# A nanobody against an NTF2 domain-containing protein from Rivularia

This site on an NTF2 domain-containing protein from an unclassified Rivularia posed a problem of mixed chemistry. A binder had to cover greasy side chains while also accommodating nearby acids and backbone groups that need polar partners. All structures and binding effects here were computed rather than measured, and the predictions may be mistaken.

Target sequence: MSTVQFKESILTEVINEPTIQQYFKSLNAGDYDKTASLFAENGVMNPPFESGITGRNAILSYLNKEAVDIKAYPETEAQSKVLEANQSQILVMGRVETPWFAINASWQFVLNENLQISDVKIKLLASMQELFSLKP

Starting nanobody: QVQLVESGGALVQPGGSLRLSCAASGFISKGSLMRWYRQAPGKEREWVAGMLYAEPEISYEDSVKGRFTISRDDARNTVYLQMNSLKPEDTAVYYCNVFKWRPYWGQGTQVTVSS

Here is the predicted structure of the unmutated complex.
């Protein structure tokens, strides 16, 4: 199985929610306009170690500035809770890769009634000492 | 894009002190890590100290704990490494690093601890 075929197969087997499938597919393709469009108008993206970024335009700006070298590979999906007002909370675990490092990560998505991302929290799954001592 | 310039490296006697500076120009993302590394002759570059840019989270490599202090001056966009009780084994080129998804490095400043 080629690397491309393996990654696509894992995505469709791991992620059931189409919005979240499109999030990872568009992010990895560098189609950040598409990635940002998956959020609600007032949706929030919370990158590691910083305040949330609210709104599609701000999220697009962040992705163009910060995400260019990043590939995200989901490995598991779990629906944690069904929230009020037909919102759902979905936890994805996987890896983030860049030319300089690879690290385990989690994405906690909240989808609204229209299946748009209203919130995602992104965490790197390592201690601060592990992060500080990473070789570039 | 960020550019980093280290300064303050010098020749100092054992037991002495130095303060290194790392001046940053350009945008630093609030989620970035500020790190000091060093490379002694014939050795691999090793991590020395780190801190979050926006938060008071600090960590040190074991051999420098209690002797080195990392700090920053927000107004000057500068990170410092205060080095006390210097030993000959601290002799190295010291590098400043800004890290989040992509690393940025300075050119280094030489610290020599010798009689």

Numbering runs sequentially along each chain rather than following an antibody scheme. At the start, the binder's CDR1, CDR2 and framework surrounded target F132, on a short helix near the C-terminus. In CDR3, binder W101 lay in a pocket formed by target P48, E66, I70, V96, F101 and L124. Each step changed the running best, initially this starting design.

## The face around target F132

Step 1 introduced R35V/G50F/K100R, best thought of as a predicted downgrade to binding. In CDR1, R35 had hydrogen-bonded to the backbone of target F132 and L134, whereas valine kept only nonpolar contact with F132. In CDR2, the new phenylalanine reached target M128 and F132. In CDR3, K100 had formed a salt bridge with target E50 and a hydrogen bond to target Y62, but arginine merely grazed target E66. The pose shifted, and no single change could be blamed.

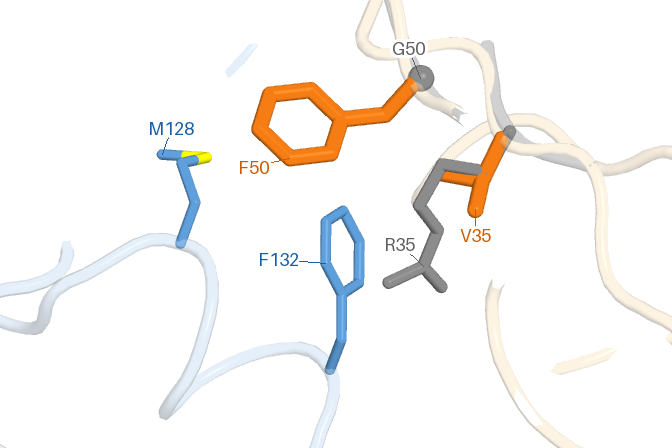
R35V and G50F near target M128 and F132, with the old binder laid onto the new pose, old side chains in gray, new ones in orange and target residues in blue. Each close-up shows one of several predicted models, with close polar atoms joined by dashes; the discussion ignores those that don't recur across predictions.

Step 2 tried R35L, and in comparison to the running best this binder showed essentially no change in predicted affinity. Leucine gave up the arginine's backbone hydrogen bonds but still lay against target F132. New hydrogen bonds joined the backbone of binder R45 to target K135, and binder S59 to target Q129, perhaps offsetting the loss. The change was not kept.

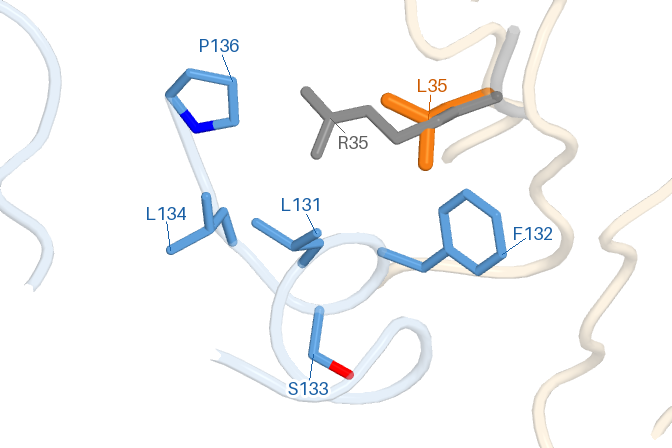
R35L beside target L131, F132, S133, L134 and P136.

Step 3 made R35F, and the nanobody was predicted to bind far more loosely. No reliable pose emerged, so there were no new contacts to inspect. Since leucine had been tolerated, the missing hydrogen bonds seemed an insufficient explanation. A rigid ring may have fitted poorly beside target F132.

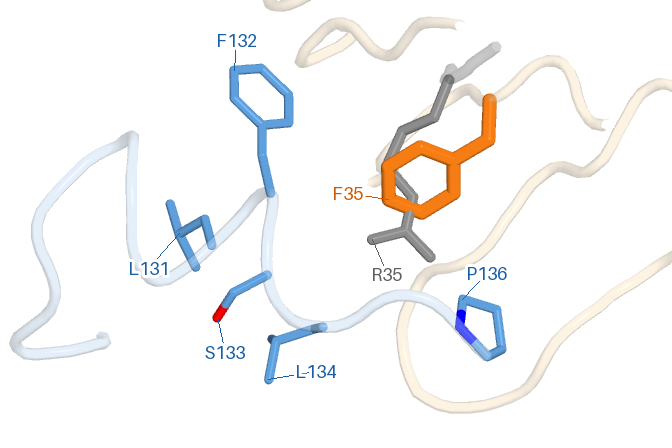
R35F with target F132, L134 and their neighbours.

Step 4, S59H in CDR2, counted as a neutral change for predicted binding. Serine had touched target F132, and the larger imidazole also reached M128, while binder L52 picked up F132. The wider coverage brought no clear benefit, so the running best stood.

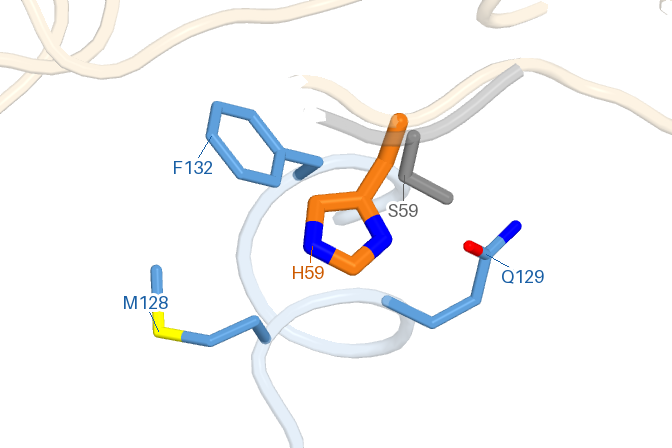
S59H near target M128, Q129 and F132.

Step 5 tested L52F in CDR2, which showed a loss of computed affinity against the running best. Leucine had lain between target F49 and M128. Phenylalanine retained both and added F132, and binder S59 gained a hydrogen bond to target Q129. These contacts did not explain the loss, and leucine stayed.

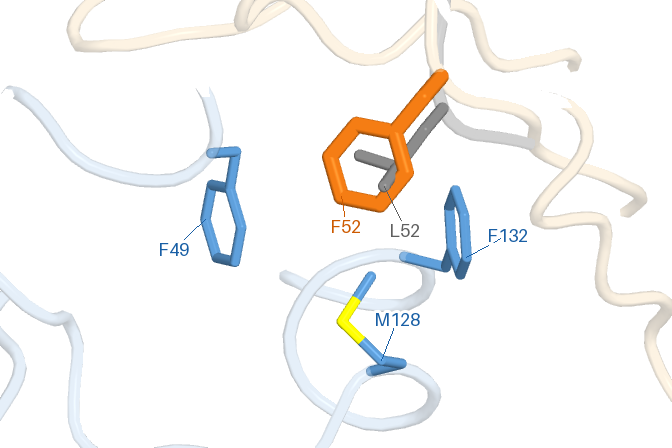
L52F among target F49, M128 and F132.

## CDR3 and the neighbouring loops

Step 6 combined G31E/G50E/F99P, and the model had this binder holding the target more loosely. Both new glutamates made only glancing contact, position 31 in CDR1 with the target's F49–S51 stretch and position 50 with target Q129. In CDR3, F99 had rested against target F101 and L134, but proline met F132 instead. The pose moved, binder L33 lost target L131 and F132, and R35 lost its hydrogen bond to F132. Removing the ring or adding negative charge could each have contributed.

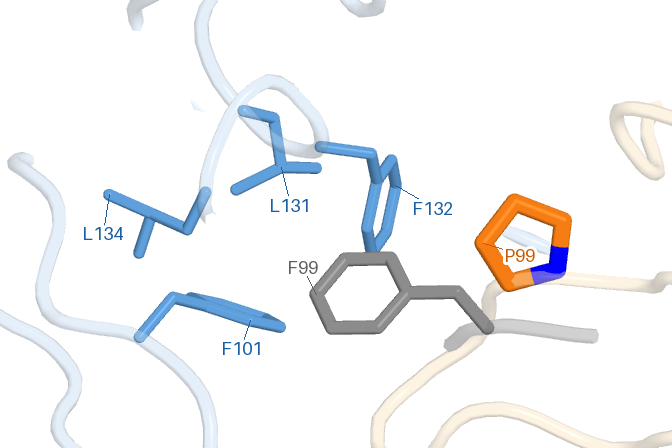
F99P with target F101, L131, F132 and L134.

Step 7 made K100H, which amounted to a predicted upgrade to binding. Histidine gave up the lysine's salt bridge with target E50, kept the hydrogen bond to target Y62 and settled against target E66. Binder L52 also gained contact with target F132. A compact polar ring may have suited the pocket's rim better than a long, flexible cation. This design became the running best.

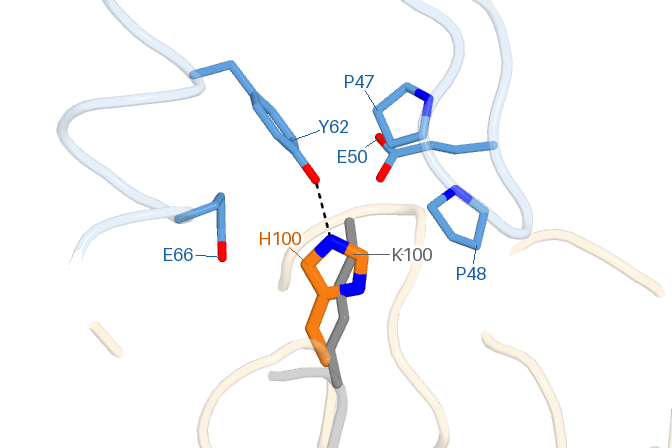
K100H near target E50, Y62 and E66.

Step 8 tried G50S, and relative to the running best the computed affinity fell sharply. Glycine had only brushed target F132, and with serine the complex could not be placed with confidence. Glycine might have been needed for local shape, but simple crowding was a doubtful explanation, because larger residues there had yielded poses in steps 1 and 6, albeit shifted ones. Glycine was retained.

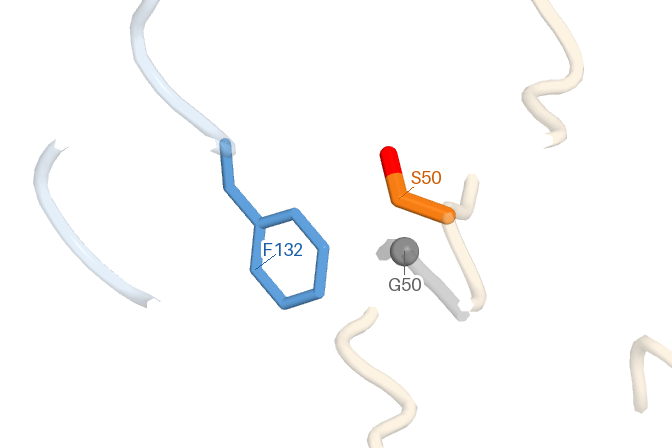
G50S beside target F132.

Step 9 brought L52V/H100K/W101L, and binding was predicted to be looser. Valine at 52 kept target F132 but no longer reached F49 or M128. Lysine at 100 recovered the salt bridge to target E50 without the Y62 hydrogen bond. Binder W101 had lined the pocket and by now also hydrogen-bonded to target Y62, whereas leucine touched only P48 and I70. Binder R102 lost its salt bridge to target D69 as well. An underfilled pocket was a plausible cause, though the step also undid the favourable histidine. None of it was kept.

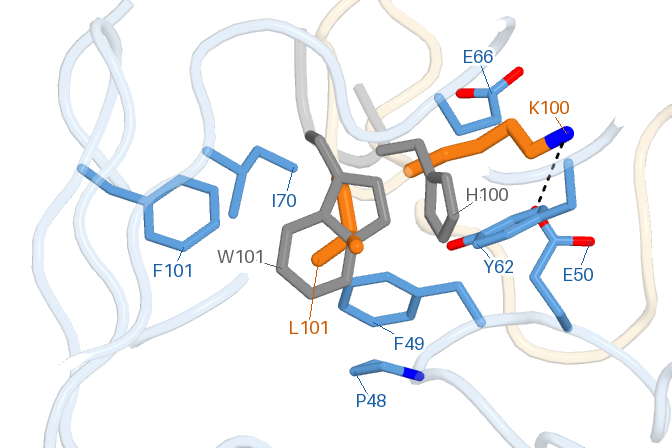
W101L and H100K with target P48, E50, Y62, E66, I70 and F101.

Step 10, P103Y in CDR3, proved a large downgrade to modelled binding. Proline had rested on target W100, and the tyrosine variant gave no trustworthy pose. Proline restricts the backbone, so it may have held CDR3 in shape, or tyrosine may have been too bulky for the spot.

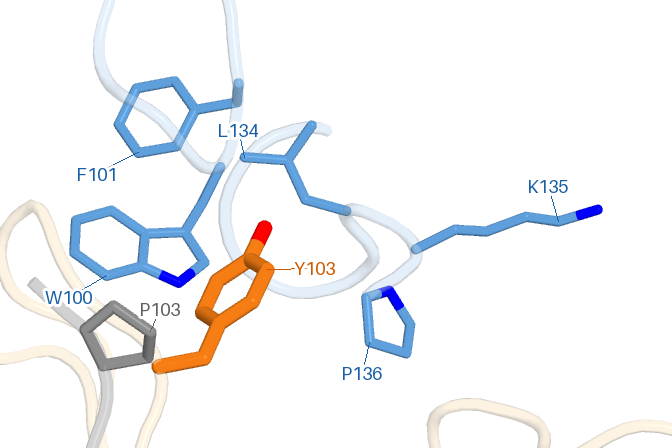
P103Y near target W100, F101 and P136.

Step 11 tested S59F, and next to the running best the predicted affinity was about unchanged. Serine had touched target F132 and hydrogen-bonded to Q129. Phenylalanine traded that bond for contact with M128, while binder S29 and Y37 gained hydrogen bonds to target E50 and the F132 backbone, respectively. As with histidine, a ring fitted here without an evident advantage, and serine remained.

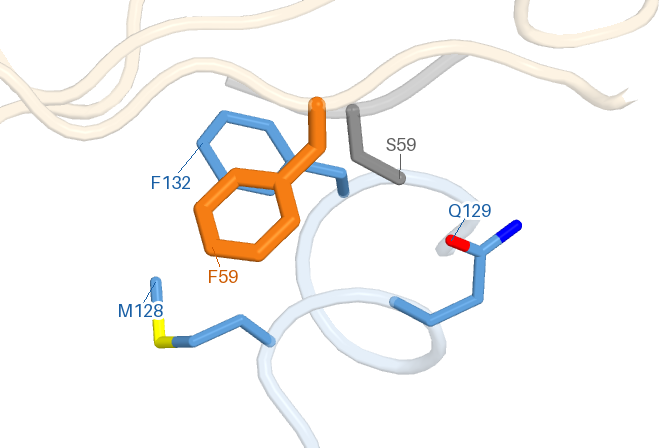
S59F near target M128, Q129 and F132.

Step 12 joined I58S/F99M/W101L, giving a binder expected to hold the target far more loosely. In CDR2, I58 had only skimmed target F132, while F99 had covered target F101 and L134 and W101 had occupied the pocket. No dependable pose remained. Losing both CDR3 aromatics may have removed too much hydrophobic contact, although an effect of I58S on the nanobody's own structure could not be excluded.

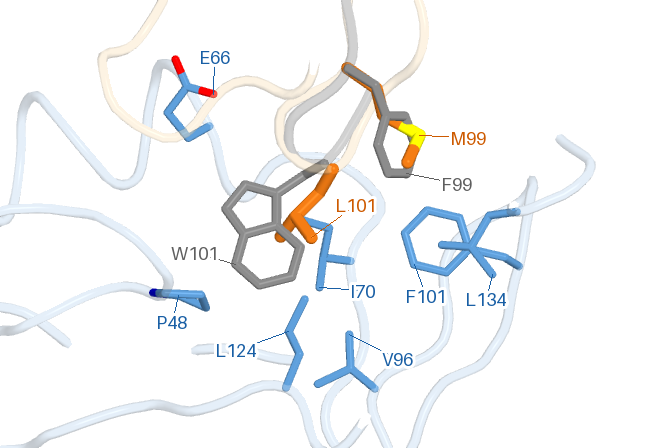
W101L and F99M with target P48, I70, V96, F101, L124 and L134.

## The CDR1 and CDR2 surfaces

Step 13 made L33M in CDR1, a predicted upgrade to binding. In the running best, leucine had touched target F49, L131 and F132, and methionine kept only L131 and F132. The contacts alone therefore did not account for the gain, though an unbranched, flexible chain may have fitted the helix more comfortably. M33 was carried forward with H100.

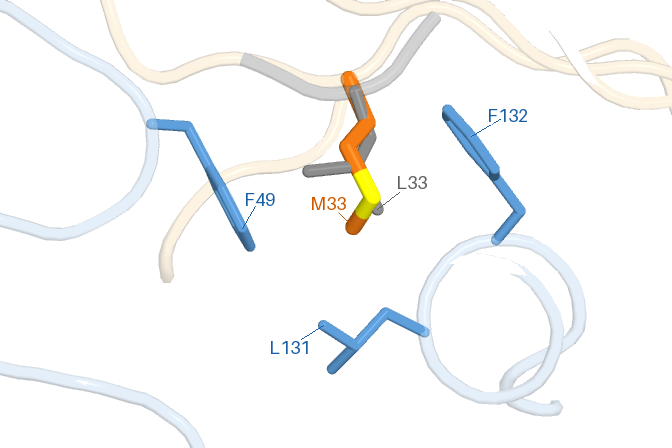
L33M beside target F49, L131 and F132.

Step 14 combined R35L/A54S/S59H, and compared with the running best this binder gained computed affinity. Leucine again dropped the arginine's backbone hydrogen bonds while staying against target F132, and histidine again extended to target M128. Serine at 54 in CDR2, like the alanine before it, scarcely met target F49. Framework Y37 exchanged its contacts with target L134 and P136 for contact and a backbone hydrogen bond with K135, and binder F27 reached target K65. R35L and S59H had each been neutral on the starting design, and A54S was never tested alone, so the gain could not be assigned to any one change. All were kept.

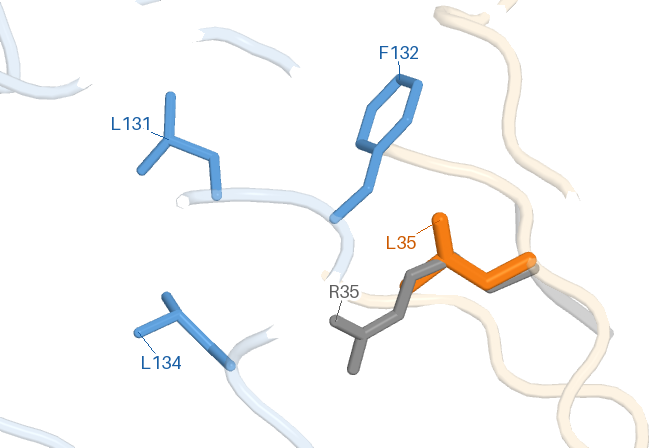
R35L with target L131, F132 and L134.

Step 15 tried G31D, and binding was predicted to become far looser, with no credible pose. Glycine had sat lightly against target P48, F49 and E50. Aspartate may have been repelled by that acid or strained CDR1. Glutamate here had still allowed a pose in the unfavourable step 6 combination, so the cause remained uncertain.

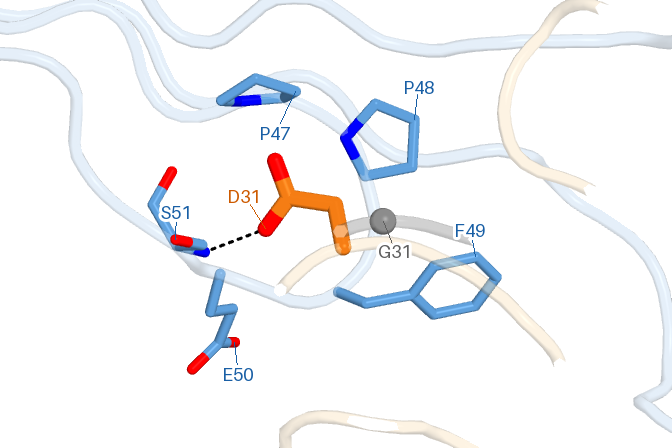
G31D beside target P48, F49, E50 and S51.

## What the predictions favor at this site

The best design overall came from step 14 and carried L33M/R35L/A54S/S59H/K100H. It had a confidently modelled interface and was predicted to bind far better than the start.

Final nanobody: QVQLVESGGALVQPGGSLRLSCAASGFISKGSMMLWYRQAPGKEREWVAGMLYSEPEIHYEDSVKGRFTISRDDARNTVYLQMNSLKPEDTAVYYCNVFHWRPYWGQGTQVTVSS

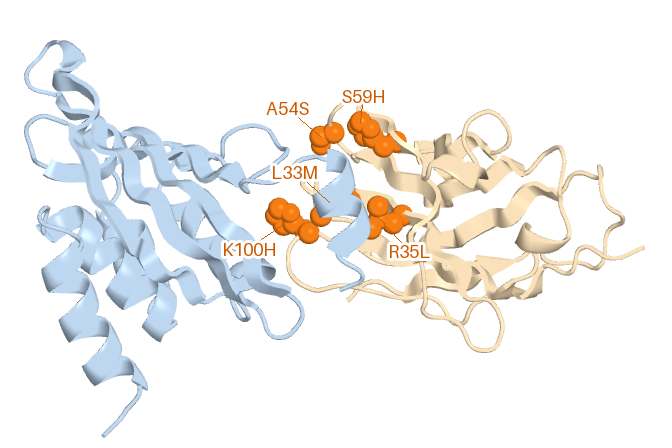
The whole final complex, with the target in pale blue, the binder in pale orange and side chains that differ from the start as orange spheres.

The predictions favored a CDR3 with large aromatics: binder W101 in the pocket, and binder F99 against target F101 and L134. Every design replacing either fared worse, although always with other changes present. At the rim, they favored histidine over lysine at binder 100, hydrogen-bonding to target Y62, and proline at 103 against target W100. Binder R102 retained its salt bridge to target D69.

Around target F132, the predictions favored aliphatic side chains of moderate size, with methionine at binder 33 and leucine at 52. Position 35 accepted leucine or arginine, and position 59 accepted serine, histidine or phenylalanine. Framework Y37, E44 and R45 supplied polar contacts to target K135 in the final model.

The changes to avoid, according to the models, were phenylalanine at binder 35 or 52, tyrosine at 103, and the tested replacements for the glycines at 31 and 50. Additional contacts alone were a poor guide to predicted binding.